Antibody Fv designs against TnpV

The target is the TnpV protein from Bacillota, or possibly one domain of it.

Target sequence: MRLTKETRPIGLWGRMHRDYIKEHNPVRLNDLCLSGELWTYLADLNEQAQSRLKLIIEQMKAAVGVTERMKQHDQMAWVGAMNSIRHRAEEIVLYEIIYEEDVV

Starting Fv, numbered sequentially along each chain: VH: QVQLQQSGPGLVKPSQTLSLTCGISGDSVSSTSALWNWLRQSPSRGLEWLGRTFYRGYWANDYAVSMKSRITINPDTSRNQFSLQLNSVTPEDTAVYYCARTGTPRSRSEPGAFDVWGRGTLVTVSS VL: QSVLTQPPSASGTPGQRVTISCSGSSSNIEVFGPNWYQQVPGKPPKLLIYYSNRRPSGVSDRFSGSKSGTSASLAISGLQSEDEADYYCEADILYSLDTVFGGGTKLTVL

Folding the sequences together gives this model.
């Protein structure tokens, strides 16, 4: 048993990854549970996912041309573009961090 | 089994608006597991993605940068279809137009690509 | 001038292995994809490979995909006359809402 307890939240991303490995690689989930490392692993992954998401959103705002001027002059267009950017950014994080390659 | 059925005129005059419709069976245009795309194919430009509409608790549209000044894609939930409107067409817009579904991946084992296609509609832009 | 570059043609004899390349960049293939499509004349494209190396159900295991850095390959083993078609790679552009196709490769079975 670990002497130091993990106190960071695993977040939405951590819960999504836990559910993913439970379905697709239950042996790995079981190993992490038995080693006592599961919560730290998921908390680390959650922070990685949040950091990556933030970076992608900011880069896409620049590349797509979403600006404060757009928000002020055409709020509906700004909301639509932000919805699209967030959706794409979440897909990238799912692919890069949450999903894993299938075991061969 | 998801199927896509396209309709719309095959001849459009320059400067007019090209309008096409794609009907969906076996899925819903408001499915949170799909995105609904328009594409086209011509000898000069090859295969081009034009844009899409999709629902995720909110409606969103993604349009190709080259098209976004002229294109509108709208869902119609009551008829379970989605439409393409392309304004101010020129002969360079002559192509076979396709509608296609993108499935949202829930794992790397599920397609996140154009997995269901309509049969295509040749649209000729000519006076 | 396609963002994704494919050779315009490829050929092989029945039973051979043929590869078709797709060259992209750090903004597309290196991060995503590509997806691969087969198009028989007169028909819409058909999904062959997604996420660089995955096959949807119903696609023969003679088709395989791989990716290294900014380049990807579609391989067709045990070439058959039915494989004569056009082949397209496709990828999303990182930090964009666009998706783009390669120019296509016409495969001839000799």
């Amino acid at each position: 048993m670990r002497l130091t307890k993990e106190t960071r939240p695993i977040g939405l991303w951590g819960r999504m990854h836990r559910d993913y490995i439970k379905e697709h690689n239950p042996v790995r989930l079981n190993d992490l549970c038995l080693s006592g490392e599961l919560w730290t692993y998921l908390a680390d992954l959650n922070e990685q996912a949040q950091s990556r998401l933030k970076l992608i959103i900011e880069q896409m705002k620049a590349a797509v041309g979403v600006t404060e001027r757009m928000k002020q002059h055409d709020q509906m267009a700004w909301v639509g573009a932000m919805n699209s950017i967030r959706h794409r950014a979440e897909e990238i994080v799912l692919y890069e961090i949450i999903y894993e390659e299938d075991v061969v | 089994q998801v199927q896509l059925q396209q309709s719309g005129p095959g001849l459009v005059k320059p400067s007019q608006t090209l309008s096409l419709t794609c009907g969906i069976s076996g899925d819903s245009v408001s499915s949170t597991s799909a995105l609904w795309n328009w594409l086209r194919q011509s000898p000069s430009r090859g295969l081009e993605w034009l844009g899409r509409t999709f629902y995720r608790g909110y409606w969103a549209n993604d349009y190709a940068v080259s098209m976004k000044s002229r294109i509108t894609i709208n869902p119609d939930t009551s008829r379970n279809q989605f439409s393409l409107q392309l304004n101010s067409v020129t002969p360079e817009d002559t192509a076979v137009y396709y509608c296609a579904r993108t499935g949202t991946p829930r794992s790397r084992s599920e397609p996140g690509a154009f997995d269901v296609w309509g049969r295509g509609t040749l649209v000729t832009v000519s006076s | 001038q396609s963002v994704l570059t494919q050779p315009p043609s490829a050929s092989g004899t029945p039973g051979q292995r043929v590869t078709i390349s797709c060259s992209g960049s750090s903004s597309n293939i290196e991060v995503f994809g590509p997806n691969w499509y087969q198009q028989v004349p007169g028909k819409p494209p058909k999904l062959l490979i997604y996420y660089s190396n995955r096959r949807p159900s119903g696609v023969s295991d003679r088709f395989s995909g791989s990716k290294s850095g900014t380049s990807a390959s579609l391989a067709i083993s045990g070439l058959q006359s039915e494989d004569e078609a056009d082949y397209y790679c496709e990828a999303d552009i990182l930090y964009s809402l666009d998706t783009v196709f390669g120019g296509g490769t016409k495969l001839t079975v000799l």

All structures and binding effects here are predictions, not measurements, and may be mistaken.

The first design, heavy-chain S109N in CDR-H3, is predicted to be neutral. Ser109 hydrogen-bonds to Asp102 in a target loop. The asparagine variant cannot be modelled reliably, so the fate of that bond is unknown. The starting sequence remains the working design.

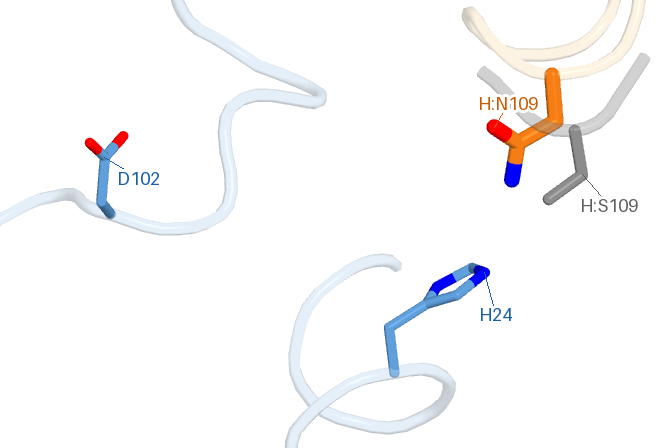
Heavy-chain S109N near target His24 and Asp102, with the old side chain in gray, the new one in orange and target residues in blue. Each close-up shows one of several predicted models, with close polar atoms joined by dashes; the text goes by what most predictions agree on, which may be fewer bonds.

With heavy-chain F54W and light-chain D92N together, predicted binding is essentially unchanged. In CDR-H2, Phe54 rests against target His87, and the larger tryptophan also reaches Ser84. In CDR-L3, Asn92 stays against target Arg88 but lacks the charge for the salt bridge that Asp92 makes. The pose also shifts. A gain may offset a loss, or both mutations may matter little. Neither is kept.

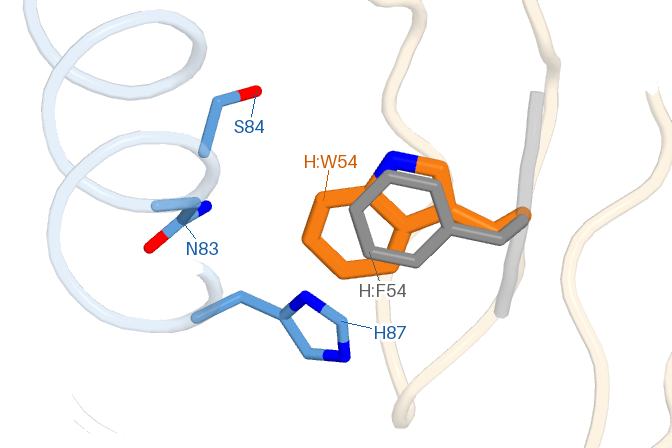
Heavy-chain F54W beside target Asn83, Ser84 and His87.

Light-chain Y95I, in CDR-L3, is also predicted to be neutral. The tyrosine lies on a helical patch formed by target Ile56, Gln59 and Met60. Isoleucine keeps Gln59 and Met60 but loses Ile56, while light-chain Ile93 gains a backbone hydrogen bond to target Arg88. A smaller hydrophobic side chain seems acceptable here, but the working design retains tyrosine.

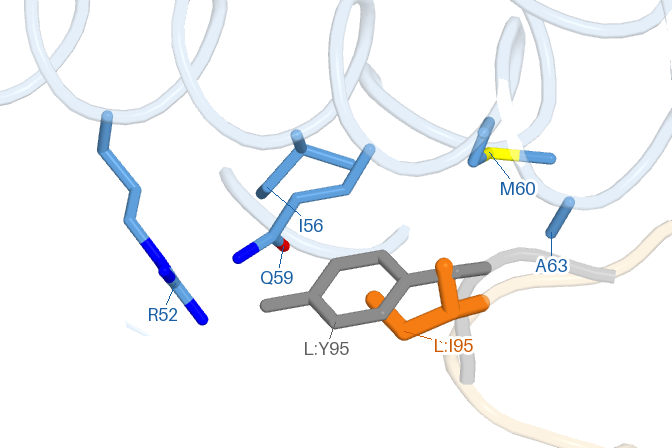
Light-chain Y95I with target Arg52, Ile56, Gln59, Met60 and Ala63.

At the same position, light-chain Y95N is expected to reduce affinity and is dropped. Its placement on the target is too uncertain to read contacts from. Given that isoleucine is tolerated, a plausible inference is that a short, polar amide covers this largely nonpolar patch poorly.

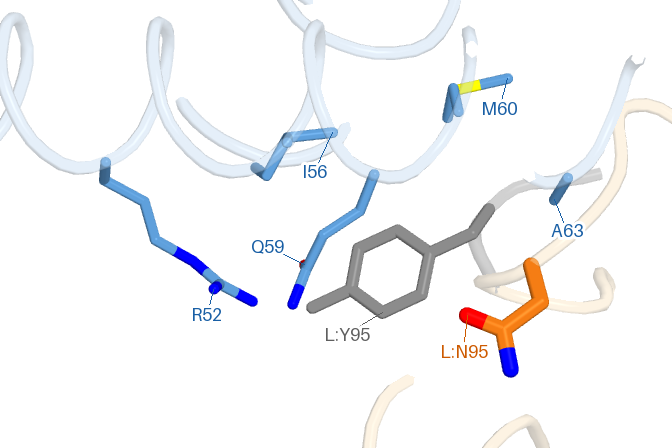
Light-chain Y95N, laid onto the earlier design's pose, with target Arg52, Ile56, Gln59, Met60 and Ala63.

Heavy-chain R106K, in CDR-H3, is predicted to be beneficial. Arginine and lysine both carry a positive charge, and both only graze target Tyr20 and Tyr99, so the contacts do not explain the gain. This becomes the working design.

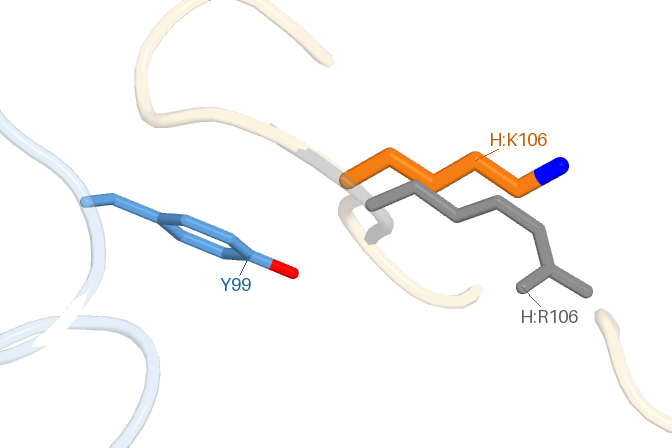
Heavy-chain R106K near target Tyr99.

The next design combines the heavy-chain reversion K106R with light-chain F32H, and predicted affinity is higher. The restored arginine brushes target Tyr20, His24 and Tyr99. In CDR-L1, Phe32 sits against target Ile92, whereas His32 sits against target Tyr95. Both mutations are carried forward, leaving F32H as the only difference from the start, so the gain over that sequence belongs to the histidine. A smaller, more polar ring may suit this stretch of helix, where hydrophobic and charged residues mix.

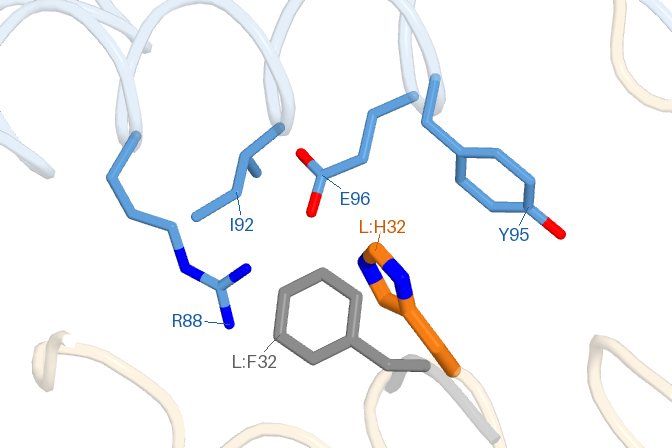
Light-chain F32H with target Arg88, Ile92, Tyr95 and Glu96.

For light-chain Y95R, predicted affinity is much lower, and the mutation is discarded. No dependable pose replaces the tyrosine's packing on target Ile56, Gln59 and Met60. As with asparagine, the likely problem is a polar group on a nonpolar surface, and the positive charge may be additionally unwelcome near target Arg52.

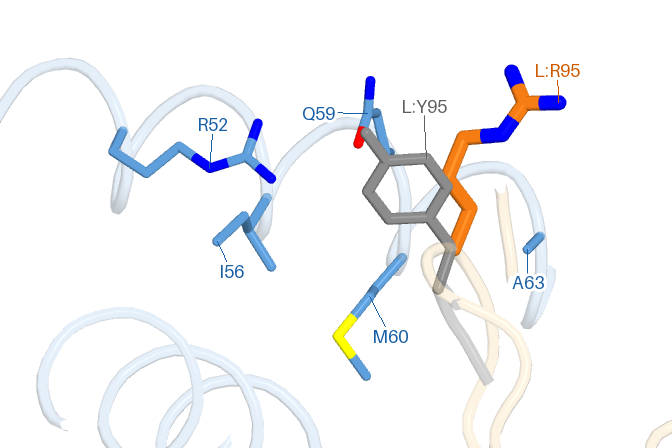
Light-chain Y95R with target Arg52, Ile56, Gln59, Met60 and Ala63.

Light-chain Y51S, in CDR-L2, leaves predicted binding about the same. Tyr51 packs against target Tyr95, while the small serine makes no lasting contact with the target. This aromatic pairing therefore appears dispensable, although the working design keeps it.

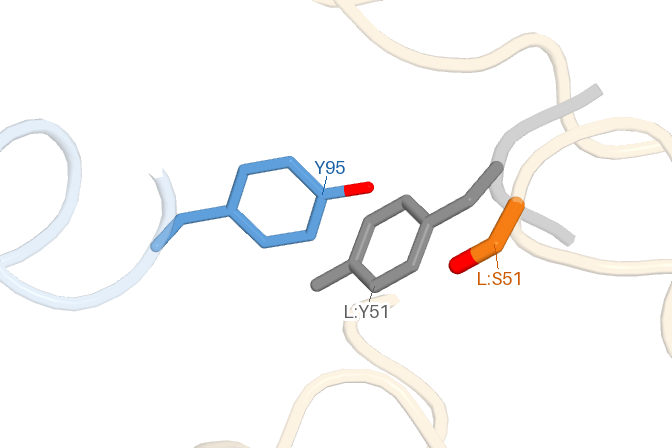
Light-chain Y51S beside target Tyr95.

Pairing light-chain R54A with light-chain Y95L is predicted to be strongly deleterious. Alanine removes the salt bridge from Arg54 in CDR-L2 to target Glu101. Leucine, like isoleucine before it, holds target Gln59 and Met60 but loses Ile56. Elsewhere, heavy-chain Leu35 comes against target His87, and heavy-chain Arg108 loses its hydrogen bond to the backbone of target Glu96. The earlier tolerance of isoleucine makes the salt bridge a reasonable suspect, but neither mutation is tested alone. Both are dropped.

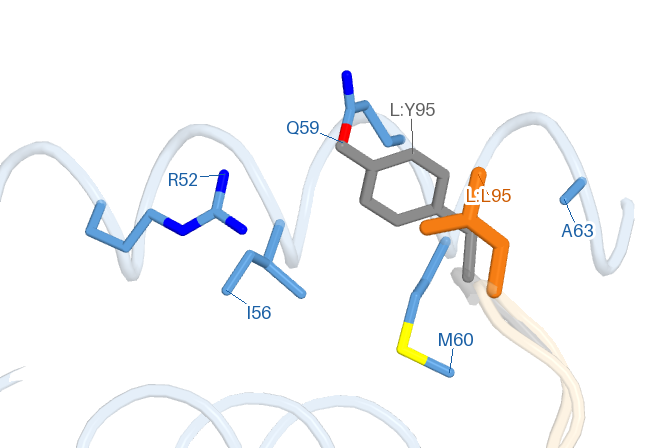
Light-chain Y95L with target Arg52, Ile56, Gln59, Met60 and Ala63.

With light-chain Y51I, predicted binding is reduced. Isoleucine gives up the contact with target Tyr95, but so does the neutral serine, so that loss alone cannot account for the result. Here light-chain Arg54 gains a salt bridge to target Asp102, while heavy-chain Arg108 loses its hydrogen bond to the backbone of target Tyr99. The branched side chain may disturb how the neighboring loops meet the target. Tyr51 stays.

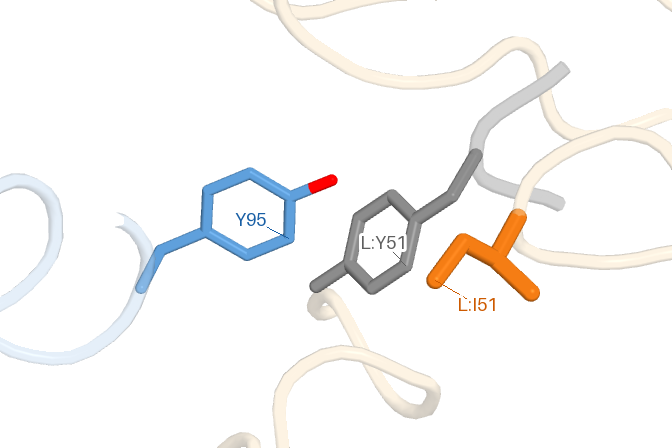
Light-chain Y51I beside target Tyr95.

Heavy-chain G112H, in CDR-H3, is expected to enhance affinity. Glycine has no side chain and no stable contact with the target, whereas histidine hydrogen-bonds to target Glu91. Light-chain His32 also gains packing on target Ile92 and Glu96, along with a hydrogen bond to Glu96. Histidine can donate a hydrogen bond to a carboxylate, and the benefit probably reflects both the direct bond and the closer fit of CDR-L1 on the same helix. His112 joins the working design.

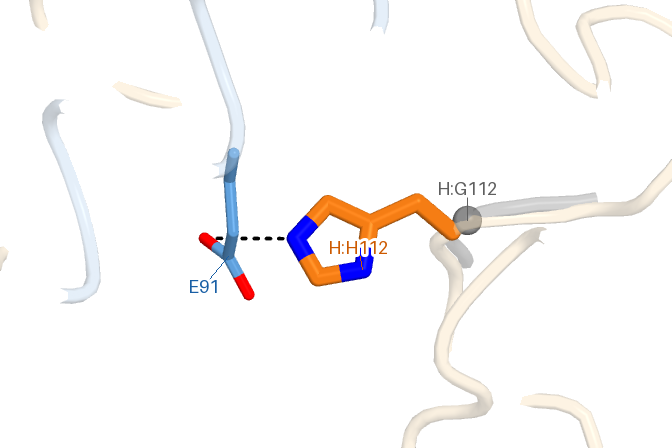
Heavy-chain G112H with target Glu91.

A design with heavy-chain F54Q and light-chain Y51G ranks far worse. Glutamine makes only glancing contact with target His87, where phenylalanine packs, and glycine loses target Tyr95. The hydrogen bonds from heavy-chain His112 to target Glu91 and from light-chain His32 to target Glu96 disappear, as does the backbone bond from heavy-chain Asn61 to target Ser84. Losing the ring at His87 or making CDR-L2 more flexible could each loosen the interface, and their effects cannot be separated. Neither mutation is kept.

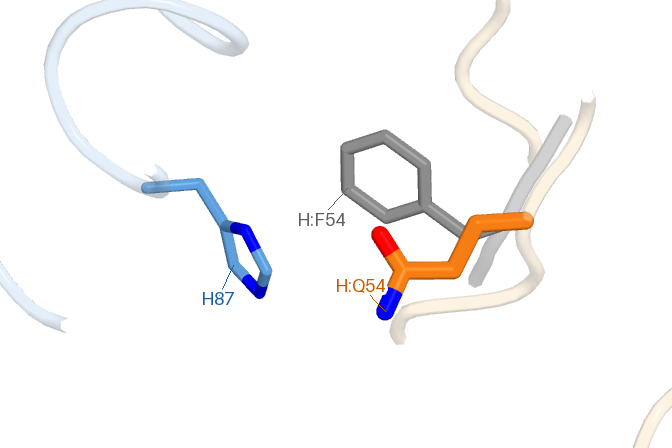
Heavy-chain F54Q beside target His87.

Heavy-chain S107M with light-chain D92E lowers predicted affinity. In CDR-H3, Ser107 packs against target Tyr20, and the longer methionine meets His24 instead. Light-chain Asp92 by now only skims target Arg88, and glutamate puts its negative charge close to target Glu91. Repulsion is a plausible cause, though the methionine could also contribute. The working design is unchanged.

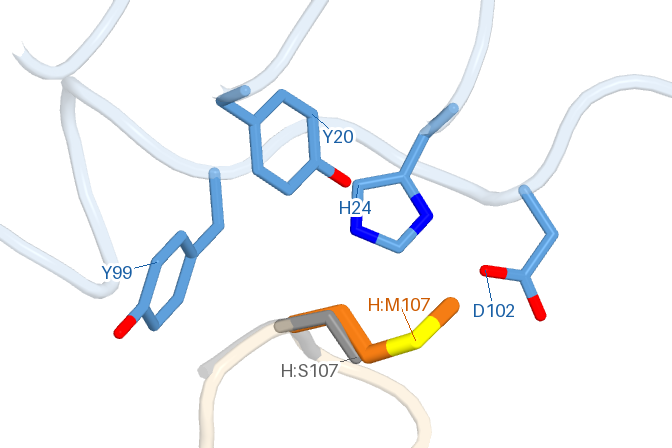
Heavy-chain S107M with target Tyr20, His24, Tyr99 and Asp102.

Heavy-chain R52F, in CDR-H2, is expected to reduce affinity sharply and is not adopted. Arg52 lies close to target Arg88, an apparently unfavorable pairing of like charges, yet the phenylalanine variant yields no trustworthy pose. The contacts do not explain this. The arginine may support the binder's loops in a way that a rigid, nonpolar ring cannot.

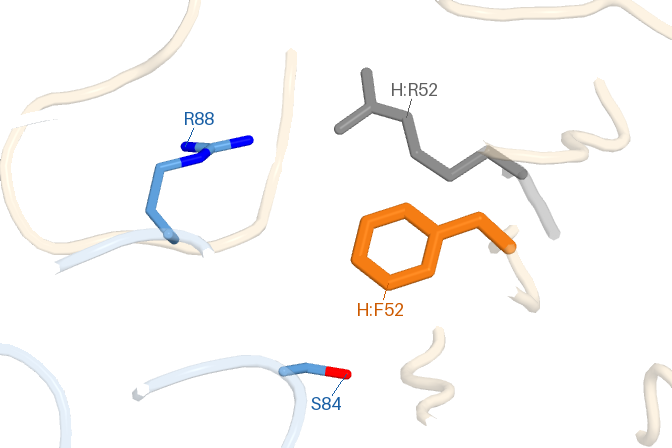
Heavy-chain R52F with target Ser84 and Arg88.

The best design overall carries light-chain F32H and heavy-chain G112H. It ranks far better than the start in predicted binding, and its interface is modelled with confidence.

Final sequence: VH: QVQLQQSGPGLVKPSQTLSLTCGISGDSVSSTSALWNWLRQSPSRGLEWLGRTFYRGYWANDYAVSMKSRITINPDTSRNQFSLQLNSVTPEDTAVYYCARTGTPRSRSEPHAFDVWGRGTLVTVSS VL: QSVLTQPPSASGTPGQRVTISCSGSSSNIEVHGPNWYQQVPGKPPKLLIYYSNRRPSGVSDRFSGSKSGTSASLAISGLQSEDEADYYCEADILYSLDTVFGGGTKLTVL

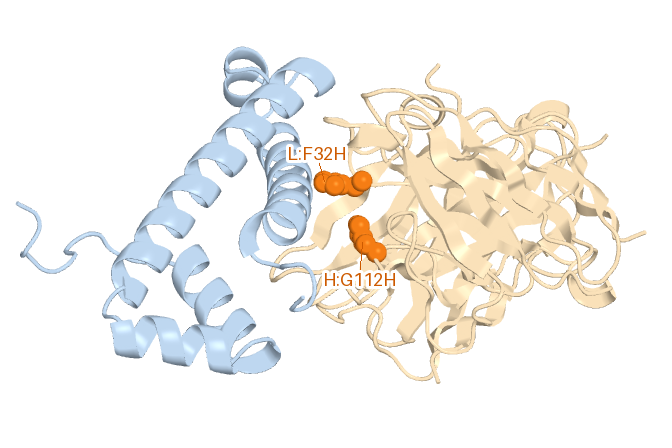
The final complex, with the target in pale blue, the binder in pale orange and the side chains that differ from the start as orange spheres.

The predictions favor a binder that offers hydrogen-bond donors to the target's helical glutamates, with histidine at heavy-chain 112 for Glu91 and at light-chain 32 for Glu96. They favor a hydrophobic side chain, tyrosine or isoleucine, at light-chain 95 over the target's Ile56, Gln59 and Met60 patch. Less firmly, they support an aromatic ring at heavy-chain 54 against target His87, and arginines at heavy-chain 108 and light-chain 54 facing target Glu101, with Arg108 also bonding to the nearby target backbone. Heavy-chain Arg52 is worth keeping despite its like-charged neighbor. The predictions disfavor asparagine or arginine at light-chain 95, isoleucine at light-chain 51, phenylalanine at heavy-chain 52 and, tentatively, an acidic side chain reaching toward target Glu91.